Target, a toxin from a Flavobacteriaceae bacterium: MKLKLSQKTLYDLEAIYSYGEDKFGSKQSYEYLKSINEHFKIILENPNIGRNRNEIKIGLHSFPHRSHIIFYRVFKENNRIVSVLHGSRDYVNFLKK

Starting binder, a nanobody numbered sequentially along its chain: QVQLQESGGGLVQAGGSLRLSCAASGITYFFNEMAWYRQTPGKQRERIAIIDFIGQIEYVDSVKGRFTISRDDAKNTMYLQMNSLIPEDTAVYYCNLTQIRGGRETDFWGRGTQVTVSS

Predicted complex (target, then binder):
């Protein structure tokens, strides 16, 4: 079983890192990204841990992490992180587009 | 900026073990992968083990079951435990770090460490 990250997810993580670096400094931003990464490992080991989000998009799952929400899909041979969005955003409408 | 330094190479008898270390410094970007490569004279450098930034590991078949890659994030150090060595494992072993930023890959390399397996 492998975990794949979409290009959207890589962009999201880069933006989260840059924002955190600007606001809290490099060390705190790095540690926040490490904590997100640990949750990616949890999802790899237990893909059903997240909430089913079929109301947004069929096959979508979500797993909250502090101020962000990790969105992913479960496939037969692998899992794919689709995006990592701030919980304050209107992510339902964003993800339906 | 990023600097990688391998250690732990040397001469070992067939069937023996070695543990390679790669100390990394100057890492300023989170999204990186680390890998071990090896090269014999006259051949292209071959990637033999990789660990991505989420911790997923892959090996080439020739080392699977004998070599174990690991990473200590607190020390910024990657390791390669090499067991059941055979003369065909003789090579210069290189540490590699690849940064993935904005869809671009940037590679950094160590100077390499010689591993020689005697029969």
């Amino acid at each position: 079983m492998k975990l794949k990250l979409s290009q959207k997810t890589l962009y999201d993580l880069e933006a989260i890192y840059s924002y955190g670096e600007d606001k809290f400094g490099s060390k705190q931003s790095y540690e926040y990204l490490k904590s997100i990464n640990e949750h990616f490992k949890i999802i790899l080991e237990n893909p059903n841990i997240g909430r089913n989000r079929n109301e947004i998009k069929i096959g979508l799952h979500s797993f909250p992490h502090r101020s962000h929400i990790i969105f992913y899909r479960v496939f037969k041979e692998n899992n794919r992180i689709v995006s990592v969005l701030h919980g304050s955003r209107d992510y339902v409408n964003f993800l339906k587009k | 900026q990023v600097q990688l330094q391998e250690s732990g190479g040397g001469l070992v008898q067939a069937g023996g073990s070695l543990r390679l270390s790669c100390a990394a410094s100057g890492i300023t970007y989170f999204f990186n992968e680390m890998a071990w490569y090896r090269q014999t004279p006259g051949k292209q450098r071959e990637r033999i083990a990789i660990i991505d930034f989420i911790g997923q590991i892959e090996y080439v078949d020739s080392v699977k079951g004998r070599f174990t890659i690991s990473r200590d994030d607190a020390k910024n150090t990657m390791y390669l435990q090499m067991n059941s060595l055979i003369p065909e494992d003789t090579a210069v072993y290189y540490c590699n770090l690849t940064q993935i930023r904005g869809g671009r890959e940037t590679d950094f390399w160590g100077r390499g460490t010689q591993v020689t397996v005697s029969s």

The site spans two helical stretches of the target and its N-terminal strand. In the binder's CDR1 loop, Phe30 and Phe31 pack against the helices, and Tyr29 hydrogen-bonds to target Glu14, as does the backbone of Gly102 in CDR3. CDR2 meets the strand through Phe53, Ile54, Gln56 and Glu58.

All structures and binding effects here are computed, not measured. Each step modifies the reference, meaning the best design so far, and is compared with it.

## Step 1

Will the target be bound less tightly after F30D+I54H+Q56W?

Prediction: Yes, far less tightly. Binder Phe30 lies against target Tyr30, Leu33, Lys34 and Asn37, while Ile54 meets target Leu3, Leu5, Asn37 and Phe40. Polar replacements probably suit these largely nonpolar contacts poorly, and Trp56 adds bulk beside the strand. The variant has no reliable pose, so its own contacts are unknown.

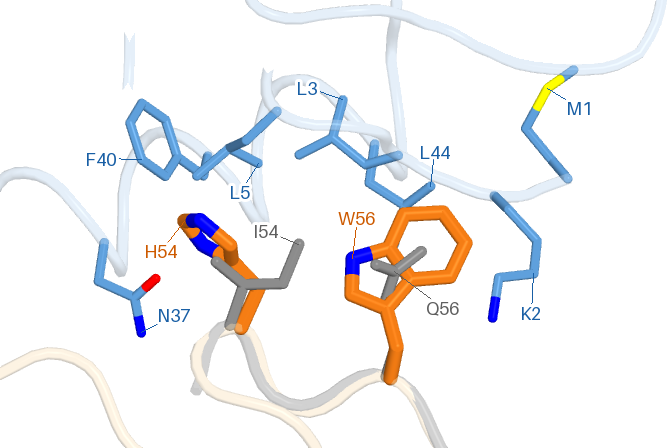
I54H and Q56W on the earlier pose near target Leu3, Leu5 and Phe40, with old side chains gray, new ones orange and target residues blue. Throughout, dashed lines are the polar contacts of just the one model drawn; the text goes by what most predictions agree on, which may be fewer bonds.

## Step 2

Does the F30L+I54F+T98I variant lose affinity for the target?

Prediction: Yes, affinity is lost. Both contact positions stay hydrophobic, and binder Thr98 has no steady contact to lose. No dependable pose emerges, but shape may matter: Leu30 lacks a flat ring, and Phe54 is bulkier than isoleucine.

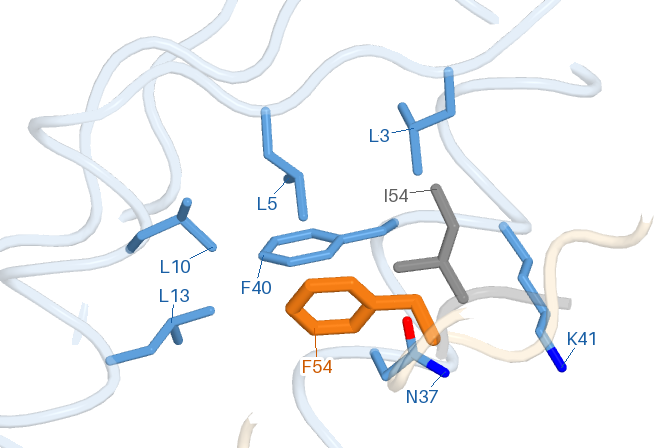
I54F near target Leu3, Leu5 and Phe40.

## Step 3

If the reference acquires F31V+F53V+Q56I, which direction would binding move?

Prediction: Downward, most likely. Binder Phe31 reaches target Leu13, Glu14 and Leu33, which valine may be too short to do. Phe53, against target Leu5 and Leu10, also shrinks, and Gln56 loses the amide suited to hydrogen-bonding with target Leu3's backbone. The docking is too uncertain to separate these effects.

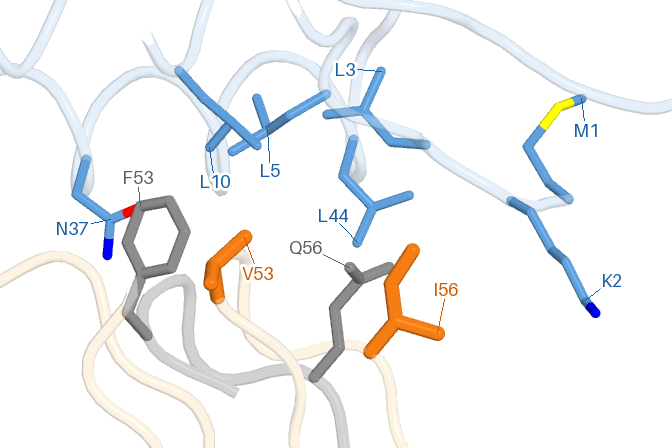
F53V and Q56I near target Leu3, Leu5 and Leu10.

## Step 4

Up, down, or flat: binding after F30W+Q56H?

Prediction: Down. Tryptophan keeps binder position 30 aromatic but may be too large for its place along the helix. Histidine can hydrogen-bond, though perhaps not with the reach Gln56 has toward target Leu3. No trustworthy pose tests either idea.

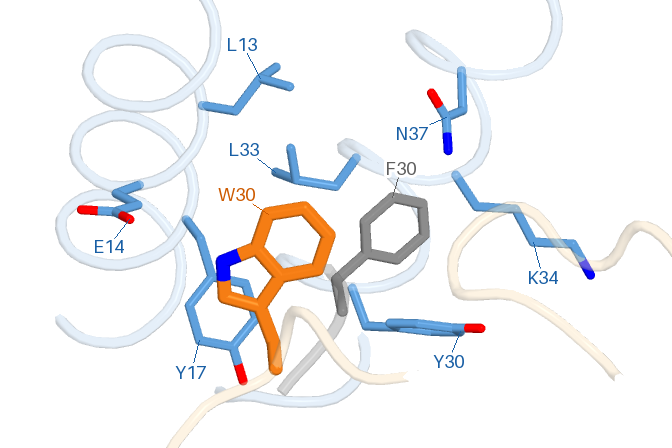
F30W near target Tyr30, Leu33 and Lys34.

## Step 5

Would the T28W+E58I+G102N variant bind the target more weakly than the reference, or more strongly?

Prediction: More weakly, most likely. Isoleucine cannot reproduce binder Glu58's salt bridge with target Lys2, and replacing flexible Gly102 may disturb its backbone bond to target Glu14. Thr28 only grazes target Tyr17, and where the larger tryptophan would settle is unresolved.

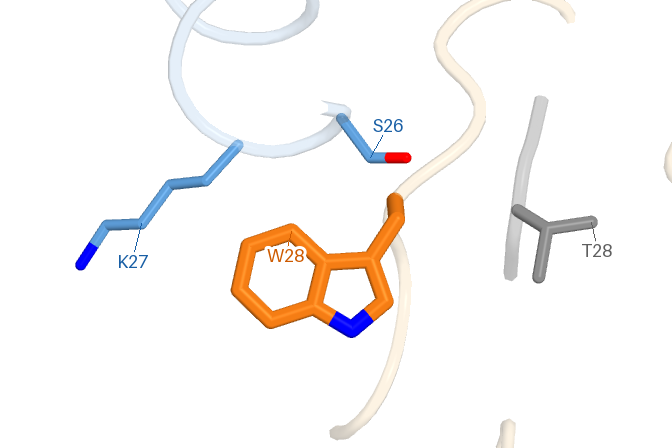
T28W near target Ser26 and Lys27.

## Step 6

Is Q56F+G102H an upgrade over the reference for binding?

Prediction: No, it's a downgrade. Both original binder residues make hydrogen bonds, Gln56 to target Leu3 and Gly102 to target Glu14. Phenylalanine has no polar group, and histidine may restrict the loop, although the variant's placement is too doubtful to confirm this.

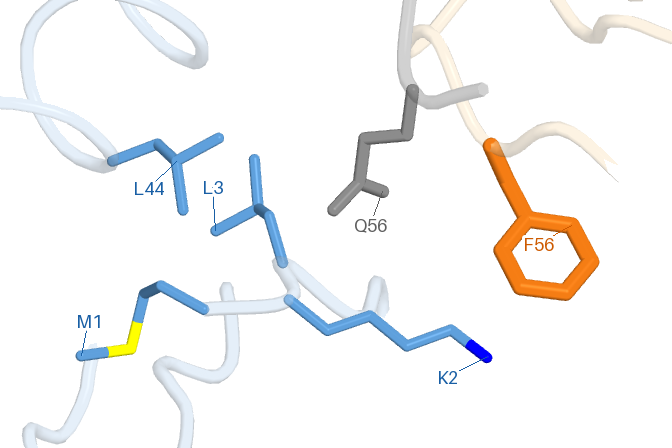
Q56F near target Lys2, Leu3 and Leu44.

## Step 7

Will the target be bound less tightly after F53N+I54K+G103N?

Prediction: Yes, less tightly, and without a clear pose. Lys54 would bring a charge to target Leu3, Leu5 and Phe40, a plausible cost. Its effect cannot be separated from replacing binder Phe53, or Gly103, which has no steady contact.

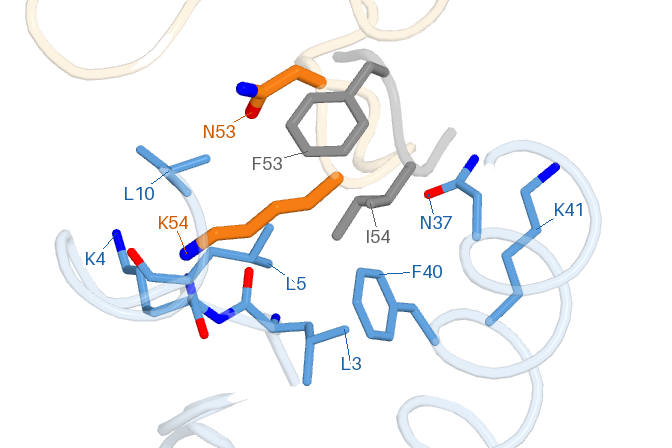
I54K and F53N on the earlier pose near target Leu3, Leu5 and Phe40.

## Step 8

Does the Y29L+F30L+F31Y variant lose affinity for the target?

Prediction: Yes, affinity is lost. All three CDR1 aromatics change. Leu29 has no hydroxyl to offer target Glu14, Leu30 gives up a ring, and Tyr31 may push a hydroxyl among target Leu13 and Leu33. These remain guesses, since no firm pose results.

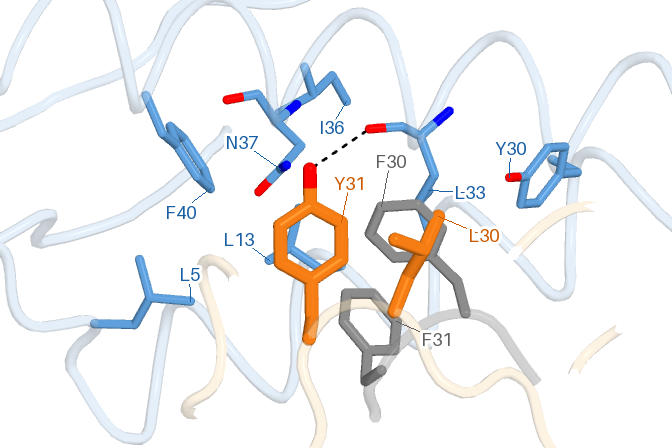
F31Y and F30L near target Leu13, Tyr30 and Leu33.

## Step 9

If the reference acquires F30K+F31L, which direction would binding move?

Prediction: Downward, most likely. The two binder rings that share target Leu33 disappear together. Leu31 probably covers less surface, and Lys30 could be repelled by target Lys34, though the new arrangement is undetermined.

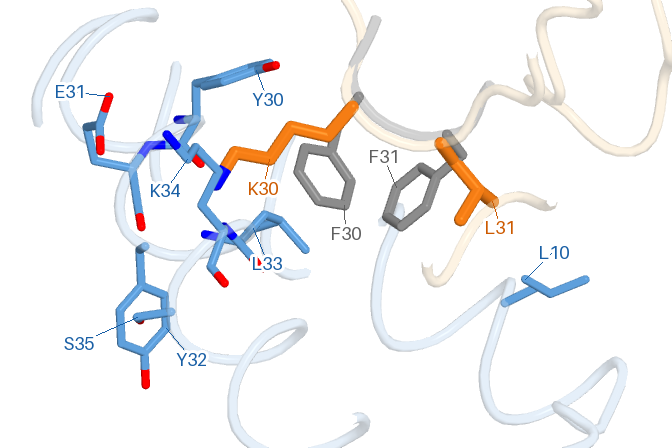
F30K and F31L on the earlier pose near target Tyr30, Leu33 and Lys34.

## Step 10

Up, down, or flat: binding after Y29L+F31E+I100P?

Prediction: Far down, with no credible pose. Glu31 would put a negative charge beside two target leucines and target Glu14, probably a poor match. Binder Tyr29's hydroxyl also goes, and proline may reshape CDR3 where Ile100 only brushes target Glu14.

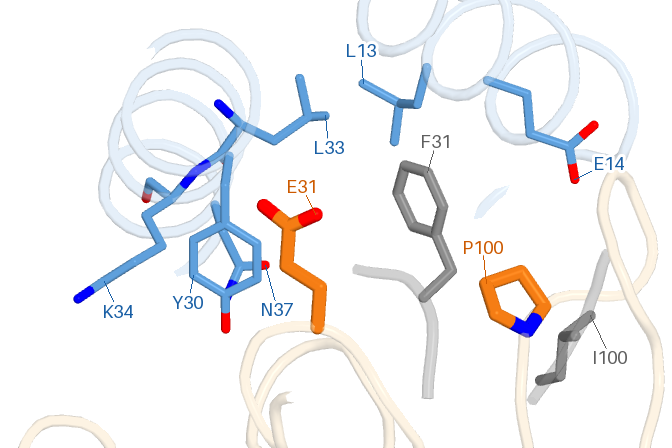
F31E and I100P on the earlier pose near target Leu13, Glu14 and Leu33.

## Step 11

Would the D52I+F53S+Q56E variant bind the target more weakly than the reference, or more strongly?

Prediction: More weakly, most likely. Unlike binder Gln56, glutamate cannot donate a side-chain hydrogen bond to the target's backbone. Phe53's ring also goes, and Asp52, without steady target contact, might support the loop. With the pose unsettled, none can be singled out.

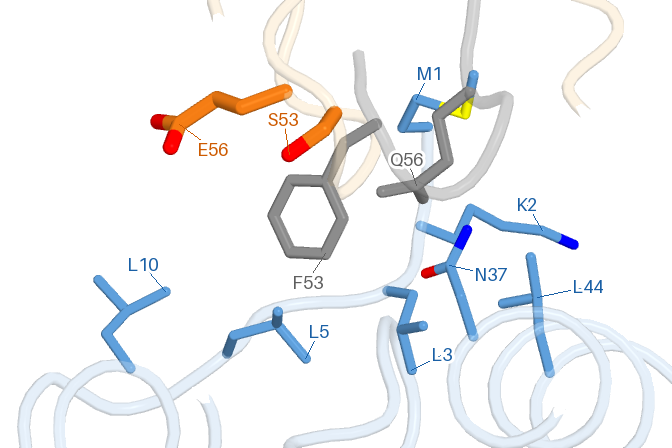
F53S and Q56E near target Leu3, Leu5 and Leu10.

## Step 12

Is Y29S+F30D+I54L an upgrade over the reference for binding?

Prediction: No, it's a downgrade. Ser29 may not reach target Glu14, and Asp30 replaces a broad packing surface with a small charge. Leu54 keeps isoleucine's size but branches differently. No reliable pose shows whether that matters.

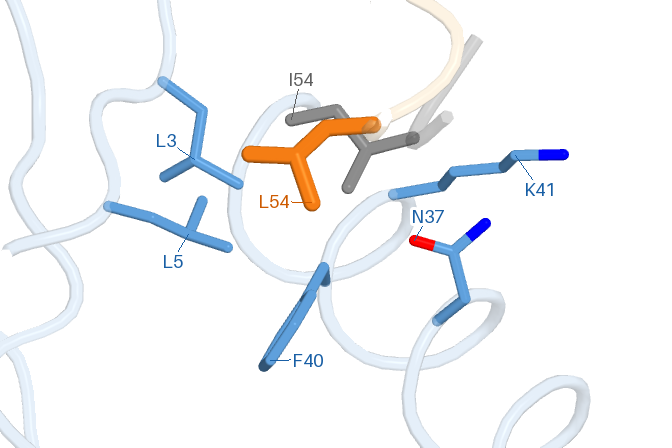
I54L on the earlier pose near target Leu3, Leu5 and Phe40.

## Step 13

Will the target be bound less tightly after F31Y+Q56L+G102S?

Prediction: Yes, less tightly. Tyr31 again adds a hydroxyl near the target's leucines, Leu56 lacks glutamine's amide, and Ser102 may stiffen the backbone that bonds to target Glu14. The docking stays ambiguous, and the starting binder remains the reference.

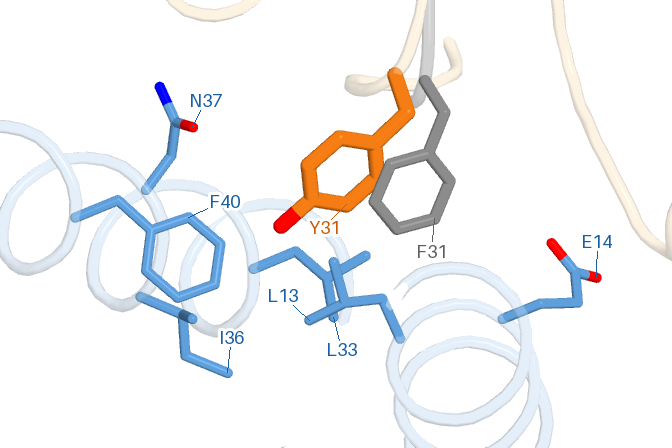
F31Y near target Leu13, Leu33 and Phe40.

## Step 14

Does the F31W+I54V+R101I variant lose affinity for the target?

Prediction: No, it gains a great deal and becomes the reference. Binder Trp31 keeps target Leu13 and Leu33, leaves Glu14, reaches Ile36 and Phe40, and both packs against and hydrogen-bonds to Asn37. Val54 keeps target Leu3 and Phe40, trading Leu5 and Asn37 for Lys41 and Leu44. Ile101 rests on target Glu14, which arginine only skimmed.

Binder Tyr29 now bonds to target Glu14's backbone and packs against Tyr17 and Leu33, while binder Phe30 loses target Leu33 and Phe53 loses target Leu10. Better overall seating may explain the gain, but no substitution is isolated.

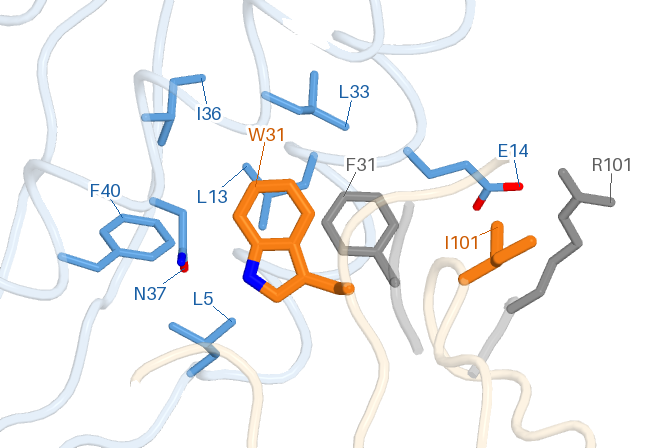
F31W and R101I near target Leu13, Glu14, Asn37 and Phe40.

## Step 15

If the reference acquires F53S+I101R, which direction would binding move?

Prediction: Upward, most likely, so both substitutions carry forward. The restored binder Arg101 now forms a salt bridge with target Glu14 and packs against it and Tyr17. Ser53 gives up target Leu5 but keeps the backbone hydrogen bond to target Asn37, which needs no ring. The charge pair plausibly helps offset lost packing, including that of binder Val54 on target Leu3 and Leu44.

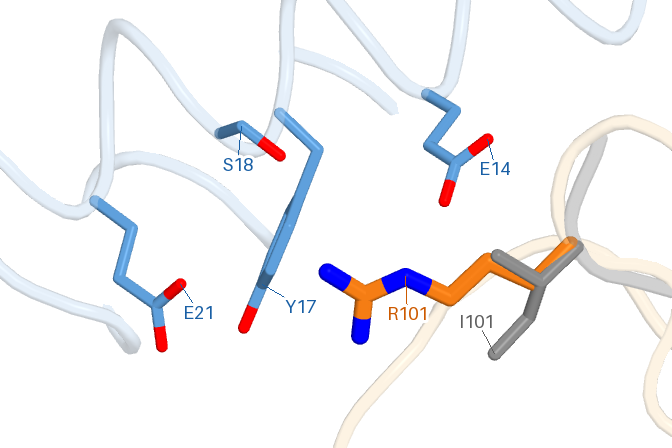
I101R near target Glu14, Tyr17 and Glu21.

## Step 16

Up, down, or flat: binding after W31F+E33N+V54I?

Prediction: Far up, and this variant becomes the reference. Binder Val54 has been touching only target Lys41, whereas the longer Ile54 also reaches Leu3, Phe40 and Leu44. Phe31 retains target Leu13, Leu33, Asn37 and Phe40, dropping Leu5, and binder Gln56 leaves target Lys2. Fuller packing at position 54 may contribute. Binder position 33 has no steady contact before or after, so contacts cannot explain any benefit from removing its charge.

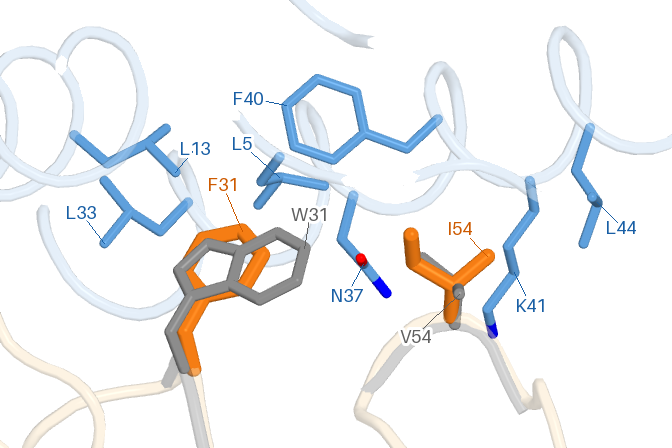
W31F and V54I near target Leu13, Leu33, Phe40 and Leu44.

## Step 17

Would the E58P+R101E variant bind the target more weakly than the reference, or more strongly?

Prediction: Much more weakly, most likely. The binder's salt bridges to target Lys2 and Glu14 both vanish, and neither new residue holds a steady contact. The pose shifts, and binder Ile54 loses target Leu44. Glu101 may be repelled by target Glu14, and Pro58 may also distort the backbone.

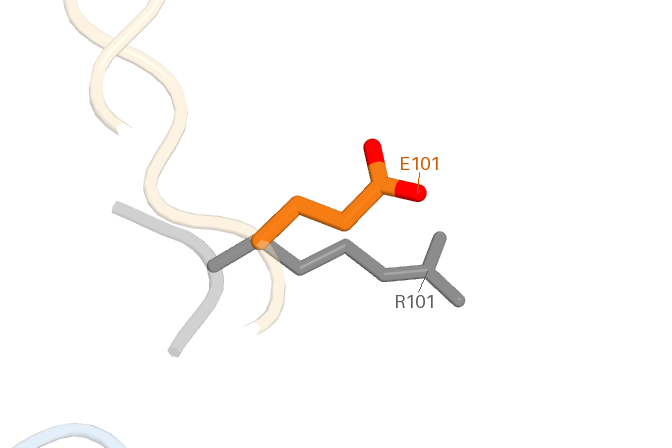
R101E with the old binder laid onto the new pose and no target residues drawn.

## Step 18

Is Y29S+F30K+Q56E an upgrade over the reference for binding?

Prediction: No, it's a large downgrade, with no dependable pose. Serine is probably too small to replace binder Tyr29 against target Glu14, Tyr17 and Leu33. Lys30 brings a like charge toward target Lys34, and Glu56 lacks the amide suited to target Leu3's backbone.

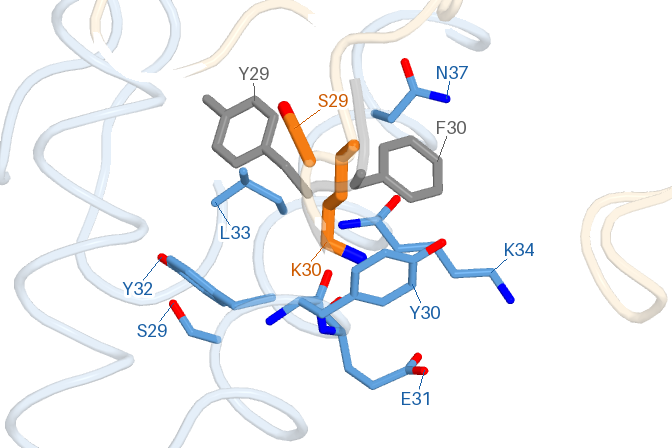
F30K and Y29S on the earlier pose near target Tyr30, Leu33 and Lys34.

## What the target wants

The best design comes from step 16: QVQLQESGGGLVQAGGSLRLSCAASGITYFFNNMAWYRQTPGKQRERIAIIDSIGQIEYVDSVKGRFTISRDDAKNTMYLQMNSLIPEDTAVYYCNLTQIRGGRETDFWGRGTQVTVSS

Its modelled interface is confident, and it is predicted to bind far better than the start. Yet only E33N+F53S distinguishes them, because positions 31, 54 and 101 have returned to their original residues. Neither substitution is tested alone, and their contacts do not readily explain the gain.

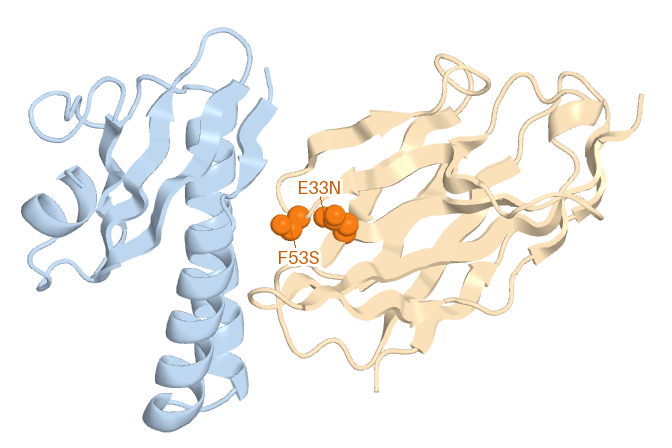
The final complex, with target pale blue, binder pale orange and side chains differing from the start as orange spheres.

The predictions favor an aromatic CDR1 against the helices: binder Tyr29 on target Glu14, Tyr17 and Leu33, Phe30 on target Tyr30, Leu33, Lys34 and Asn37, and Phe31 on target Leu13, Leu33, Asn37 and Phe40. Position 31 also accommodates tryptophan.

In CDR2 they favor isoleucine at 54, with valine tolerated, facing target Leu3, Phe40, Lys41 and Leu44, and glutamine at 56 for target Leu3's backbone. Serine suffices at 53, whose backbone bonds to target Asn37. Opposite charges flank this core, binder Glu58 with target Lys2 and binder Arg101 with target Glu14. Binder Thr28 adds a backbone bond to target Tyr17, and Ile100 packs against target Leu10.

The predictions discourage charges at binder positions 30, 31 and 54, small residues at 29, replacing Gln56 or Gly102, and giving up both salt bridges. Each warning rests on combined substitutions, so the share of any single position remains uncertain.